Interviewer: The target is a DUF5776 domain-containing protein from an unclassified Bacillus, possibly just one domain of it: MPGSWINPQNNTSAKTPSTFLIRVKATELWYYNNSDWNAREGTAKKGDVFTVVDTLTVNGSKMYELKSGAYITANPKYVEIV

The starting antibody Fv, numbered sequentially along each chain, is: VH: QVQLQESGPGLVKPSETLSLTCTVSGGSISSDDYSWGWIRQPPGKGLEWIGSIFYSGTTYYNPSLKSRVTISVDTSKNQFSLKMNSMTAADTAVYYCARERGDGNVAAGSLEGRYVDYWGQGTLVTVSS VL: QSALTQPPSVSGAPGQRVAISCTGSSAYLSDDTFVHWYQQLPRTAPKLLIYGDDKRPSGVPDRFSGSQSGTSASLVITGLQPEDEADYFCQSVSDDLKASVFGTGTKVTVL

Predicted starting complex, target first:
Amino acid sequence: MPGSWINPQNNTSAKTPSTFLIRVKATELWYYNNSDWNAREGTAKKGDVFTVVDTLTVNGSKMYELKSGAYITANPKYVEIV
Amino acid sequence: QVQLQESGPGLVKPSETLSLTCTVSGGSISSDDYSWGWIRQPPGKGLEWIGSIFYSGTTYYNPSLKSRVTISVDTSKNQFSLKMNSMTAADTAVYYCARERGDGNVAAGSLEGRYVDYWGQGTLVTVSS
Amino acid sequence: QSALTQPPSVSGAPGQRVAISCTGSSAYLSDDTFVHWYQQLPRTAPKLLIYGDDKRPSGVPDRFSGSQSGTSASLVITGLQPEDEADYFCQSVSDDLKASVFGTGTKVTVL
């Protein structure tokens, strides 16, 4: 019964994802200054490595939050976990 | 609504240089979202990518054609161009200019994931003496 | 530029389902690449039909669908119509080879 029900938002916030590294696979890939696909800030180049601190879903597509405070696509065609 | 219009000669003599221009209207050639391509199709045959250019001047060429192809961009005229040296009868084809794009993640200077979202109507170039 | 191979022709009666394969090397067809499809009606320029493996641009009927698995991609036409008689080309980009390539093309005939 629902006496132990946890709000999905609260359940998500109680889960702490571990940090990990990604490497850029694309030749030149946009990164963003917030969790918004229109907020392009600059570009990363193939081989660049970043520390991921969180994973978000923004308008149906996954986005990585980086330790620097920037955001980048989580699409495995453009970045890889190392 | 973007439109692409090829212009240039329809007849080129063997060994001469083809020069085509694509005029972009209804949109800016200076865009971080788009690249600009040349594609050809010999009569009754398939499509062959010639090369692509970004408004920055970054350019990629089909390796089989690279030695005789130059693609350039003129942002002040909203145009991009194709020059192809040493034309032969095998180069007779319809030449298309094209606007190319990706899914918004790949920045200017990378072809990765790009597709043609708009084609010019094409211009027939015949190589004949 | 025959790095992507398609059957030369496929045919079907109106209302039937046809499928067009696109196969090639892992440089152009892999989990790291996208396949795009173009329709070319007789004596016209090609037009975008499917992009990003499986996405339809606005105005393309939902009887057209695409997919990619491994080193193979497929375009499927269901409910085949007379106006679907055309040439169809797959296309992909290899970032490693710095090249775009079109498939060999498939003529769809409606019987």
């Amino acid at each position: 019964m629902p006496g132990s029900w946890i709000n999905p938002q609260n359940n998500t916030s109680a889960k702490t994802p571990s940090t990990f590294l990604i490497r850029v696979k694309a030749t030149e890939l946009w990164y963003y200054n917030n969790s918004d696909w229109n907020a392009r800030e600059g570009t990363a180049k193939k081989g660049d490595v970043f520390t991921v601190v969180d994973t978000l879903t923004v308008n149906g597509s996954k986005m990585y939050e980086l330790k620097s405070g920037a955001y980048i696509t989580a699409n495995p065609k453009y970045v890889e976990i190392v | 609504q973007v439109q692409l219009q090829e212009s240039g000669p329809g007849l080129v003599k063997p060994s001469e240089t083809l020069s085509l221009t694509c005029t972009v209207s209804g949109g800016s050639i200076s865009s971080d979202d788009y690249s600009w391509g040349w594609i050809r199709q010999p009569p009754g045959k398939g499509l062959e990518w010639i090369g692509s250019i970004f408004y920055s001047g970054t350019t990629y060429y089909n390796p089989s054609l690279k030695s005789r192809v130059t693609i350039s961009v003129d942002t002040s005229k909203n145009q991009f161009s194709l020059k192809m040296n040493s034309m032969t009868a095998a180069d007779t084809a319809v030449y298309y200019c094209a606007r190319e794009r990706g899914d918004g993640n790949v920045a200017a200077g990378s072809l990765e994931g790009r597709y043609v979202d708009y084609w010019g109507q094409g211009t027939l170039v015949t190589v004949s003496s | 530029q025959s790095a992507l191979t398609q059957p030369p022709s496929v045919s079907g009666a109106p209302g039937q389902r046809v499928a067009i394969s696109c196969t090639g090397s892992s440089a152009y067809l892999s989990d790291d690449t996208f396949v795009h499809w173009y329709q070319q009606l007789p004596r016209t320029a090609p037009k975008l039909l499917i992009y990003g493996d499986d996405k339809r641009p606005s105005g393309v009927p939902d009887r057209f669908s695409g997919s990619q698995s491994g080193t193979s991609a497929s375009l499927v036409i269901t409910g085949l119509q007379p106006e679907d008689e055309a040439d169809y080309f797959c296309q992909s980009v290899s970032d490693d080879l710095k090249a775009s390539v079109f498939g060999t093309g498939t003529k769809v005939t409606v019987l």

Designer: All structures and binding effects here are computed predictions, not measurements.

Interviewer: What does the first step, heavy Asp103Ser, do?

Designer: It is predicted to weaken binding. In CDR-H3, Asp103 hydrogen-bonds to the target's Tyr78 and rests against it. The serine version has no reliable modelled pose, so its contacts are unknown. We keep the starting design.

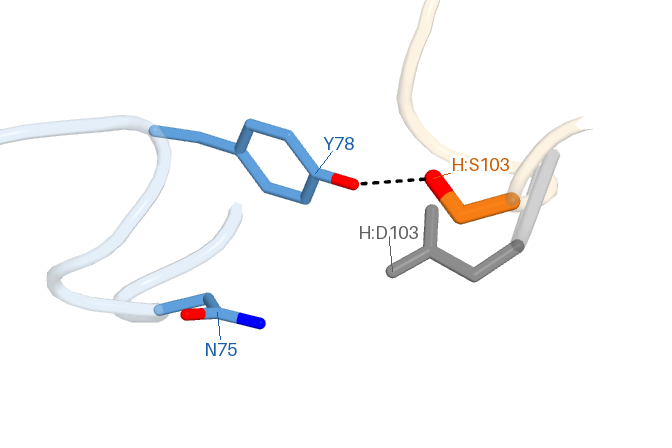
Heavy Asp103Ser near target Asn75 and Tyr78, with the old side chain gray, the new one orange and target residues blue. The close-ups each come from a single predicted structure, whose polar contacts are dashed; the text counts only contacts that most of the models share.

Interviewer: And heavy Asn105Asp + light Asp95Ile?

Designer: Predicted binding weakens, so both are dropped. Heavy Asn105 pairs backbones with target Trp30, hydrogen-bonds to Tyr32 and lies against Thr73 and Tyr78. Light Asp95, in CDR-L3, hydrogen-bonds to target Thr27 and forms a salt bridge with Lys46. Adding charge among aromatics or removing that bridge could each be costly, but the new pose is too uncertain to tell.

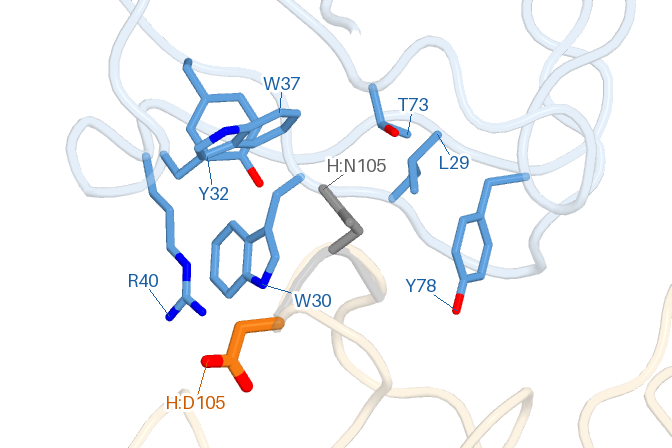
Heavy Asn105Asp among target residues including Trp30, Tyr32, Thr73 and Tyr78.

Interviewer: What about a larger side chain, heavy Ala108Phe?

Designer: Predicted binding is about the same. This CDR-H3 alanine only grazes target Glu28, and phenylalanine merely brushes Glu28 and Trp30, while heavy Asp32 loses contact with that tryptophan. The ring seems to find nothing to fill, and alanine stays.

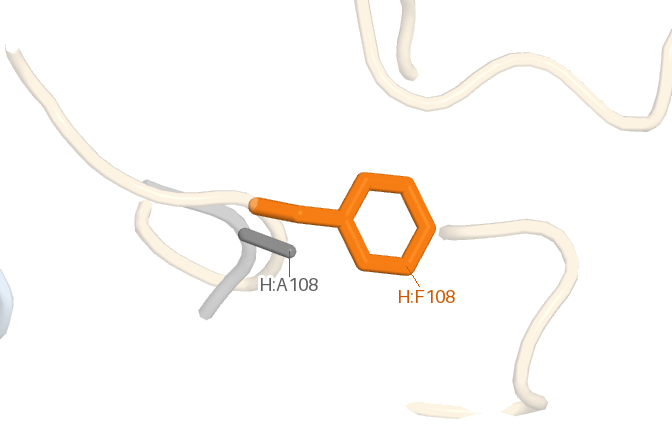
Heavy Ala108Phe, with no target residue close enough to draw.

Interviewer: How does heavy Asn105Met fare?

Designer: It is predicted to strengthen binding and becomes the current lead. Methionine gives up the hydrogen bond to target Tyr32 but keeps the backbone pairing with Trp30, and it nestles against Trp37 as well as Thr73 and Tyr78. A flexible, nonpolar side chain probably suits this aromatic patch better than a polar one.

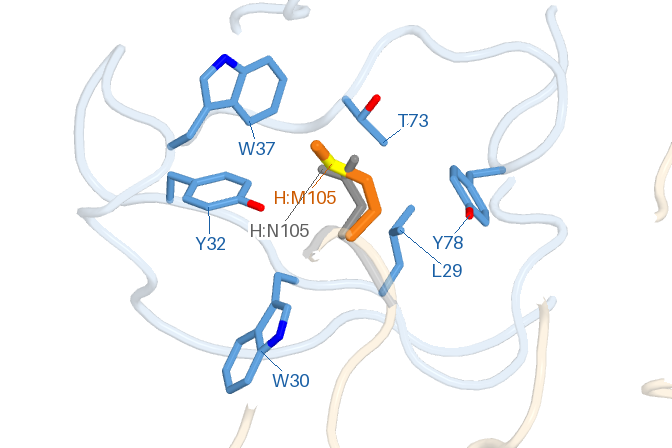
Heavy Asn105Met with target Leu29, Trp30, Tyr32, Trp37, Thr73 and Tyr78.

Interviewer: What happens with light Asp31Tyr?

Designer: The prediction hardly moves. Either residue at this CDR-L1 position only skims the target's Lys77, so the ring adds no real contact. The current lead keeps aspartate.

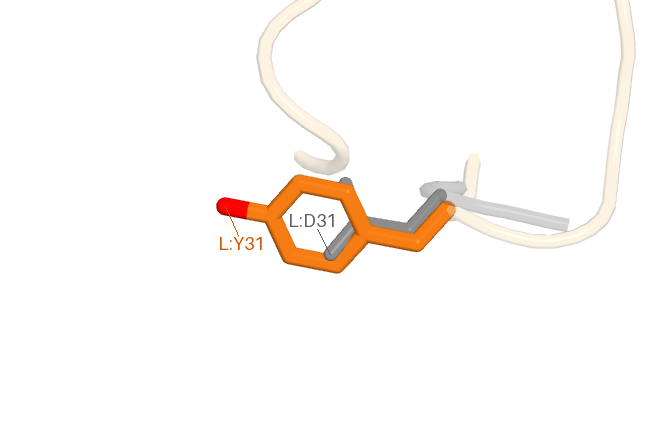
Light Asp31Tyr, with no target residue near enough to be shown.

Interviewer: Next is heavy Ser110Asn + Glu112Gln.

Designer: This CDR-H3 pair is predicted to strengthen binding greatly, and both carry forward. Ser110 scarcely reaches target Thr27, whereas asparagine hydrogen-bonds to Glu28. Glu112 lies against target Ala26 and bonds to the Thr27 backbone; glutamine loses that bond but touches both Ala26 and Tyr78. Shedding a negative charge near Glu28 may help too, though neither mutation can be credited alone.

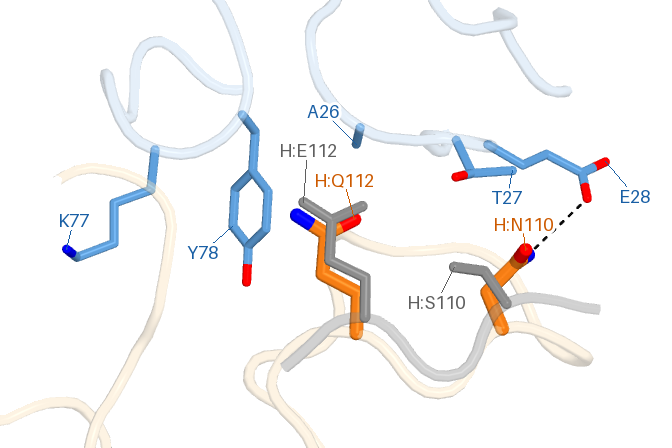
Heavy Ser110Asn + Glu112Gln with target Ala26, Thr27, Glu28, Lys77 and Tyr78.

Interviewer: And light Asp32Ser?

Designer: Binding is predicted to strengthen, making this the current lead. Asp32, in CDR-L1, lies against the target's Lys25 and forms a salt bridge with it. Serine hydrogen-bonds to that lysine instead, and neighbouring light Asp31 takes over the salt bridge and adds a backbone hydrogen bond to it. The smaller residue may let the loop settle around Lys25.

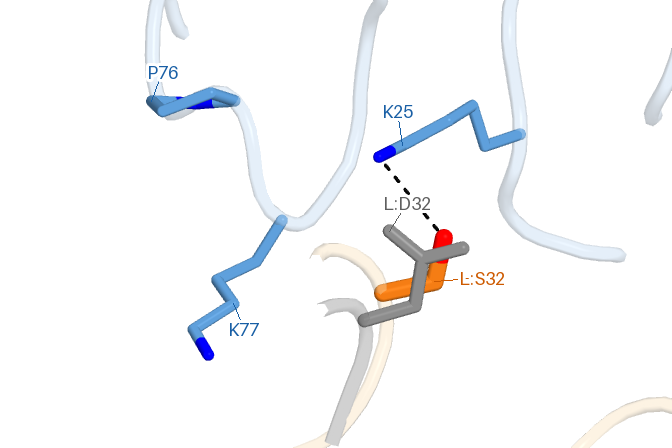
Light Asp32Ser beside target Lys25, Pro76 and Lys77.

Interviewer: What comes of heavy Asp103Ser + light Asp96Asn?

Designer: They are predicted to weaken binding sharply and are discarded. Heavy Ser103 still hydrogen-bonds to target Tyr78 but no longer rests against it. In CDR-L3, light Asn96 reduces a salt bridge with target Lys46 to a hydrogen bond. The serine was already unfavorable alone, but the asparagine's share is unclear.

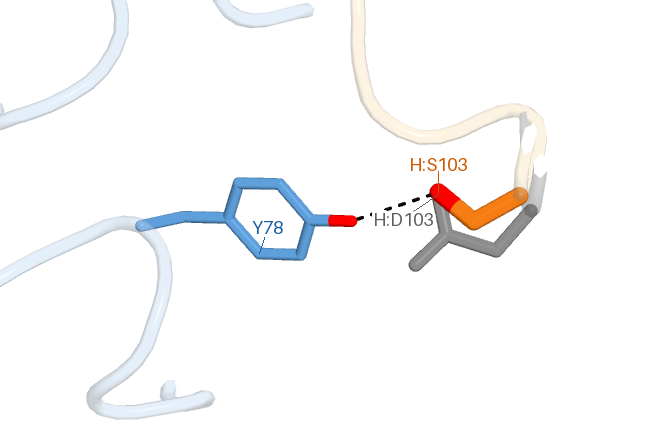
Heavy Asp103Ser next to target Tyr78.

Interviewer: How about heavy Val106Met + light Ser32Trp?

Designer: Predicted binding is much weaker, so neither stays. Heavy Val106, in CDR-H3, sits against target Tyr78; methionine also spreads over Ala26, Thr27 and Glu28 and makes a backbone bond to Trp30. Light Trp32 trades the hydrogen bond to target Lys25 for contact with Lys25, Lys77 and Glu80. Meanwhile heavy Gln112 leaves Tyr78, and light Asp31 releases Lys25. The added bulk seems to displace useful neighbours.

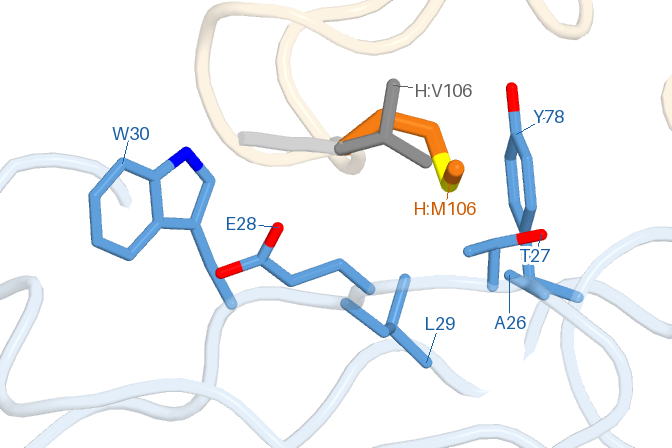
Heavy Val106Met with target residues including Ala26, Thr27, Glu28, Trp30 and Tyr78.

Interviewer: What does heavy Gly104Val + light Thr33Ser do?

Designer: The pair is predicted to weaken binding greatly and is set aside. Both keep their backbone hydrogen bonds, heavy 104 to target Arg40 and light 33 to target Lys77. Heavy Gln112 gains a bond to the target's Thr27 backbone, and light Gln68 one to Lys77. However, heavy Met105 comes off target Thr73, and heavy Val106 and Gln112 come off Tyr78, suggesting that CDR-H3 shifts.

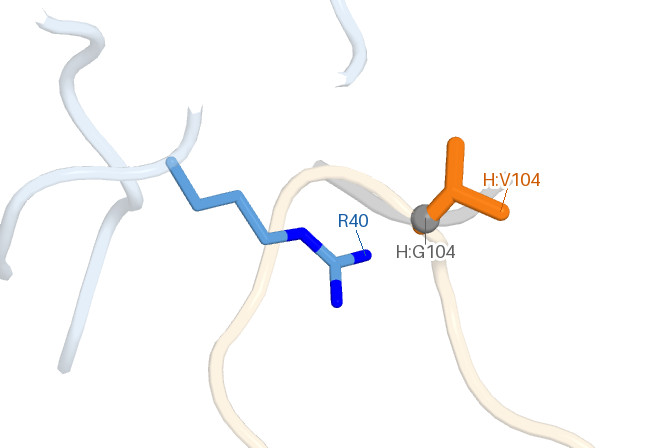
Heavy Gly104Val beside target Arg40.

Interviewer: And light Ser32Thr?

Designer: Predicted binding is essentially unchanged. Threonine leans on target Lys25 in place of hydrogen-bonding to it, apparently an even trade for a residue that is still small. Serine remains.

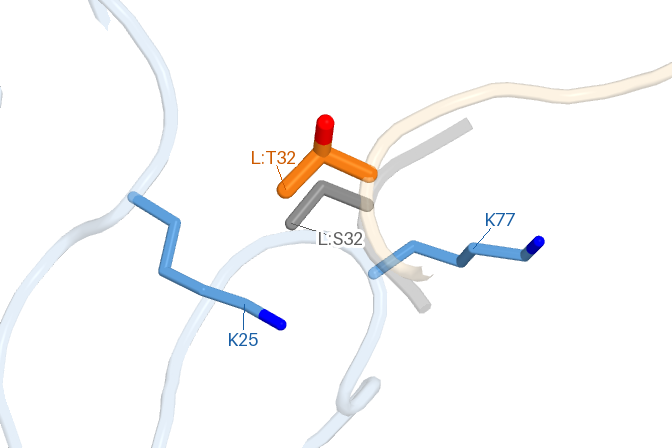
Light Ser32Thr near target Lys25 and Lys77.

Interviewer: Then comes light Ser32Asp + Lys98Pro.

Designer: Together they are predicted to weaken binding severely, and the current lead stands. Asp32 reclaims the salt bridge with target Lys25 from light Asp31, whose backbone bond moves to Lys77. In CDR-L3, proline loses Lys98's hydrogen bond to target Thr27 and makes no lasting contact, and light Asp95 loses its bond to the Thr27 backbone. Heavy Asp33 gains a salt bridge with target Arg40, which does not compensate. Undoing the earlier serine gain probably explains part, and proline may distort its loop.

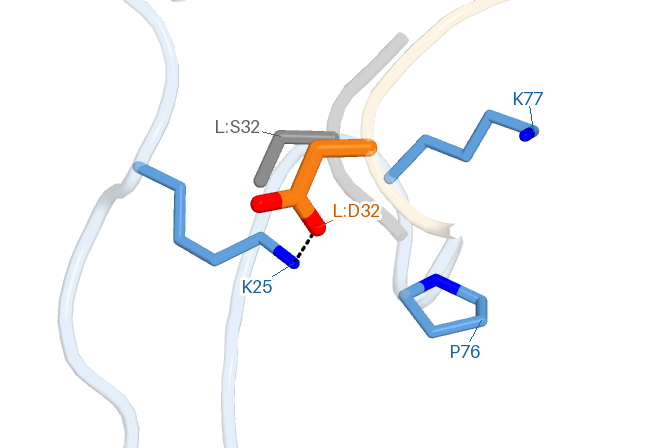
Light Ser32Asp with target Lys25, Pro76 and Lys77.

Interviewer: What about heavy Gly104Glu + light Ser32Leu?

Designer: Much weaker binding is predicted, so both go. Heavy Glu104 keeps the backbone bond to target Arg40 but forms no salt bridge with it. Light Leu32 touches target Lys25 without hydrogen-bonding. Heavy Gln112 swaps target Tyr78 for the Thr27 backbone, while light Asp95 loses its bond there and light Asp31 its backbone bond to Lys25. Either larger side chain could be unsettling the loops.

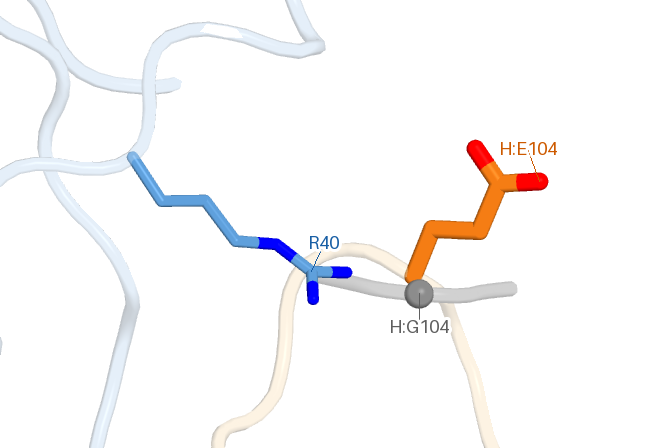
Heavy Gly104Glu next to target Arg40.

Interviewer: And heavy Gly104Arg by itself?

Designer: It is predicted to weaken binding greatly, and glycine stays. Arginine retains the backbone bond and adds a hydrogen bond to target Asn38, but brings positive charge close to Arg40. Repulsion may contribute, yet the designs with valine and glutamate also suffer, so the loop may need glycine's small size or backbone freedom.

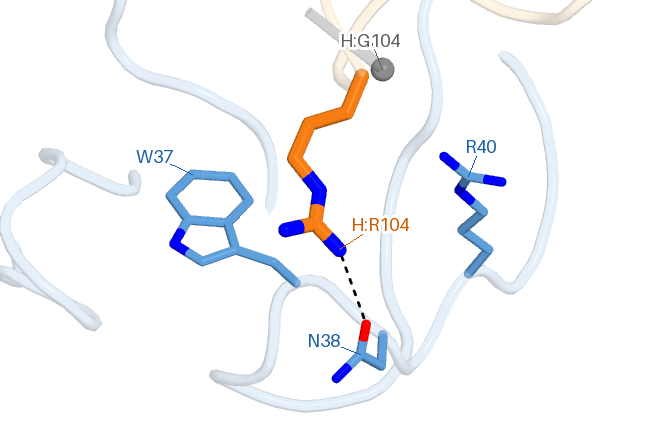
Heavy Gly104Arg with target Trp37, Asn38 and Arg40.

Interviewer: How does heavy Gln112Asp + light Thr33Ser turn out?

Designer: Predicted binding weakens steeply, and neither is kept. Heavy Asp112 hydrogen-bonds to target Thr27 and its backbone but gives up glutamine's contact with Ala26 and Tyr78. Light Ser33 keeps the backbone bond to target Lys77, which light Gln68 also reaches. Light Ser32 loses its bond to target Lys25, and light Asp95 its bond to the Thr27 backbone. A short, charged residue may suit heavy 112 poorly, but Thr33Ser could also be responsible.

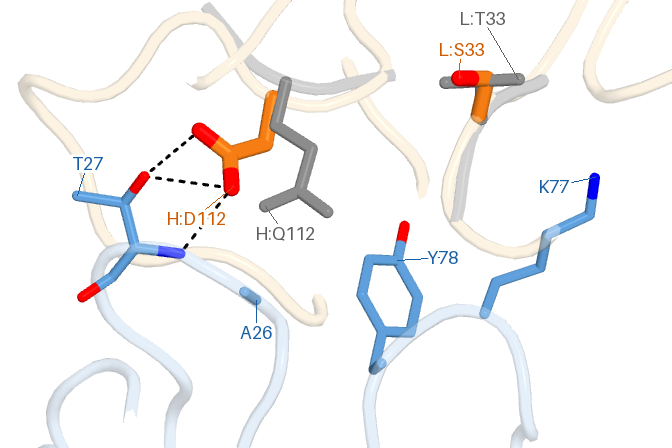
Heavy Gln112Asp + light Thr33Ser with target Ala26, Thr27, Lys77 and Tyr78.

Interviewer: What about heavy Asn110Gly + light Ser32Lys?

Designer: That is also predicted to weaken binding greatly, leaving the current lead in place. Heavy Gly110 loses the hydrogen bond to target Glu28 and has no stable contact. Light Lys32 lies against target Lys25 without serine's hydrogen bond and puts positive charge near Lys46. Light Asp95 again lets go of the target's Thr27 backbone. Both the missing bonds and repulsion are plausible causes.

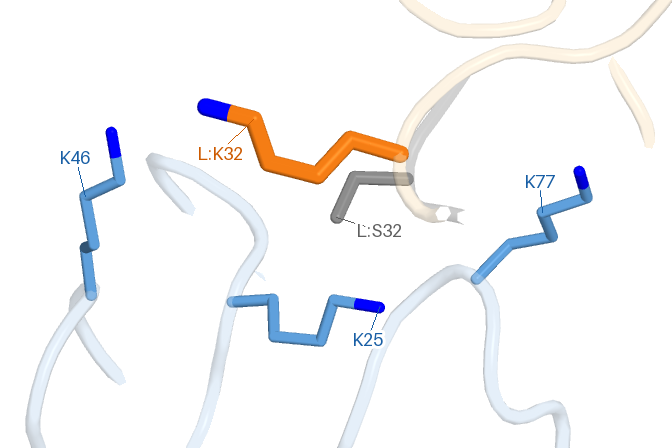
Light Ser32Lys among target Lys25, Lys46 and Lys77.

Interviewer: And heavy Asp103Asn?

Designer: Binding is predicted to be far weaker, so aspartate stays. Asparagine hydrogen-bonds to target Tyr78 and rests against it just as aspartate does, so the contacts don't explain this. Since serine is also unfavorable, the negative charge may matter.

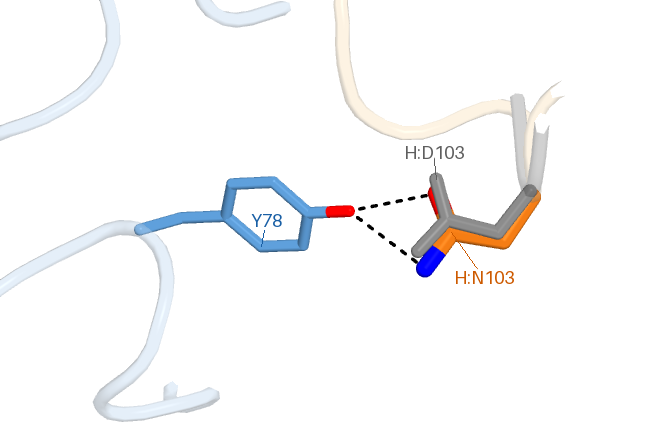
Heavy Asp103Asn beside target Tyr78.

Interviewer: What does heavy Val106Ile do?

Designer: It is predicted to weaken binding greatly and is not adopted. Isoleucine stays against target Tyr78 and adds a backbone bond to Trp30, while heavy Ala107 reaches target Thr43 and heavy Asp33 forms a salt bridge with Arg40. But light Asp31 releases target Lys25, and light Asp95 loses the Thr27 backbone. As with methionine, extra bulk here may disturb the light chain's grip.

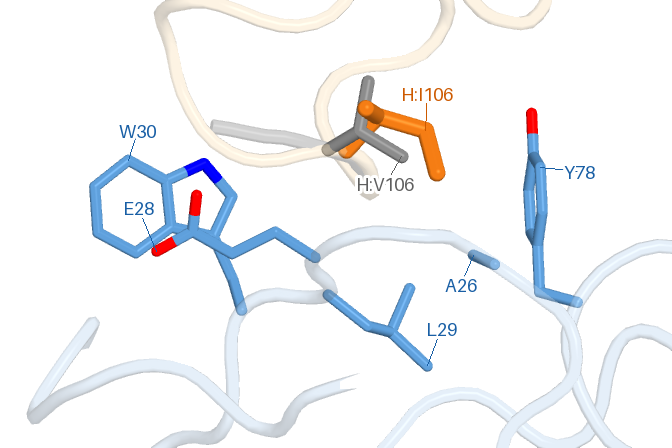
Heavy Val106Ile with target Ala26, Glu28, Leu29, Trp30 and Tyr78.

Interviewer: Which design is best overall?

Designer: The one with heavy Asn105Met + Ser110Asn + Glu112Gln and light Asp32Ser. It is predicted to bind far more strongly than the start, with a confidently modelled interface: VH: QVQLQESGPGLVKPSETLSLTCTVSGGSISSDDYSWGWIRQPPGKGLEWIGSIFYSGTTYYNPSLKSRVTISVDTSKNQFSLKMNSMTAADTAVYYCARERGDGMVAAGNLQGRYVDYWGQGTLVTVSS VL: QSALTQPPSVSGAPGQRVAISCTGSSAYLSDSTFVHWYQQLPRTAPKLLIYGDDKRPSGVPDRFSGSQSGTSASLVITGLQPEDEADYFCQSVSDDLKASVFGTGTKVTVL

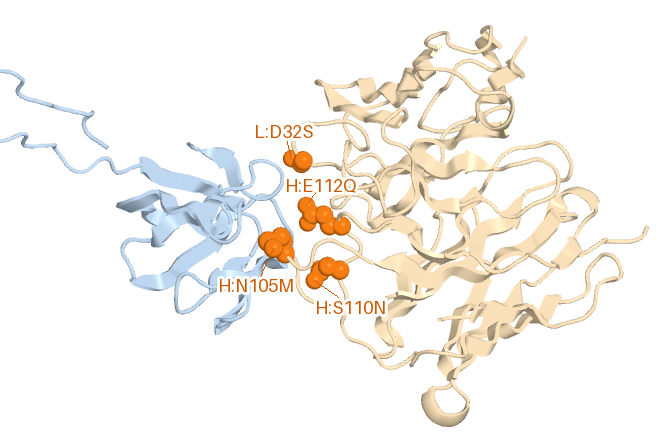
The whole final complex, with the target pale blue, the binder pale orange and side chains that differ from the start as orange spheres.

Interviewer: So what does this target want from a binder?

Designer: The predictions favor a CDR-H3 that pairs backbones with the target strand, heavy Met105 with Trp30 and heavy Ala107 with Glu28. On the heavy chain, they favor aspartate at 103 and a compact valine at 106 against target Tyr78, glycine at 104 beside Arg40, and methionine at 105 against Trp37, Thr73 and Tyr78. Neutral amides at heavy 110 and 112 are favored as a pair, reaching target Glu28, Ala26 and Tyr78.

The light chain meets the target's lysines with acids: Asp31 at Lys25, Asp53 at Lys77, and Asp95 and Asp96 at Lys46. Light 32 does best with serine or threonine. Light Thr33 and Phe34 also hold target Lys77, and light Asp95 and Lys98 bond to Thr27, though these are not tested singly.

The predictions argue against replacing heavy Gly104, neutralizing heavy Asp103 or enlarging heavy Val106, and less certainly against bulk or positive charge at light 32. Aromatic rings at heavy 108 and light 31 bring no predicted gain, and new contacts tend not to pay when they displace those on target Lys25, Thr27 and Tyr78.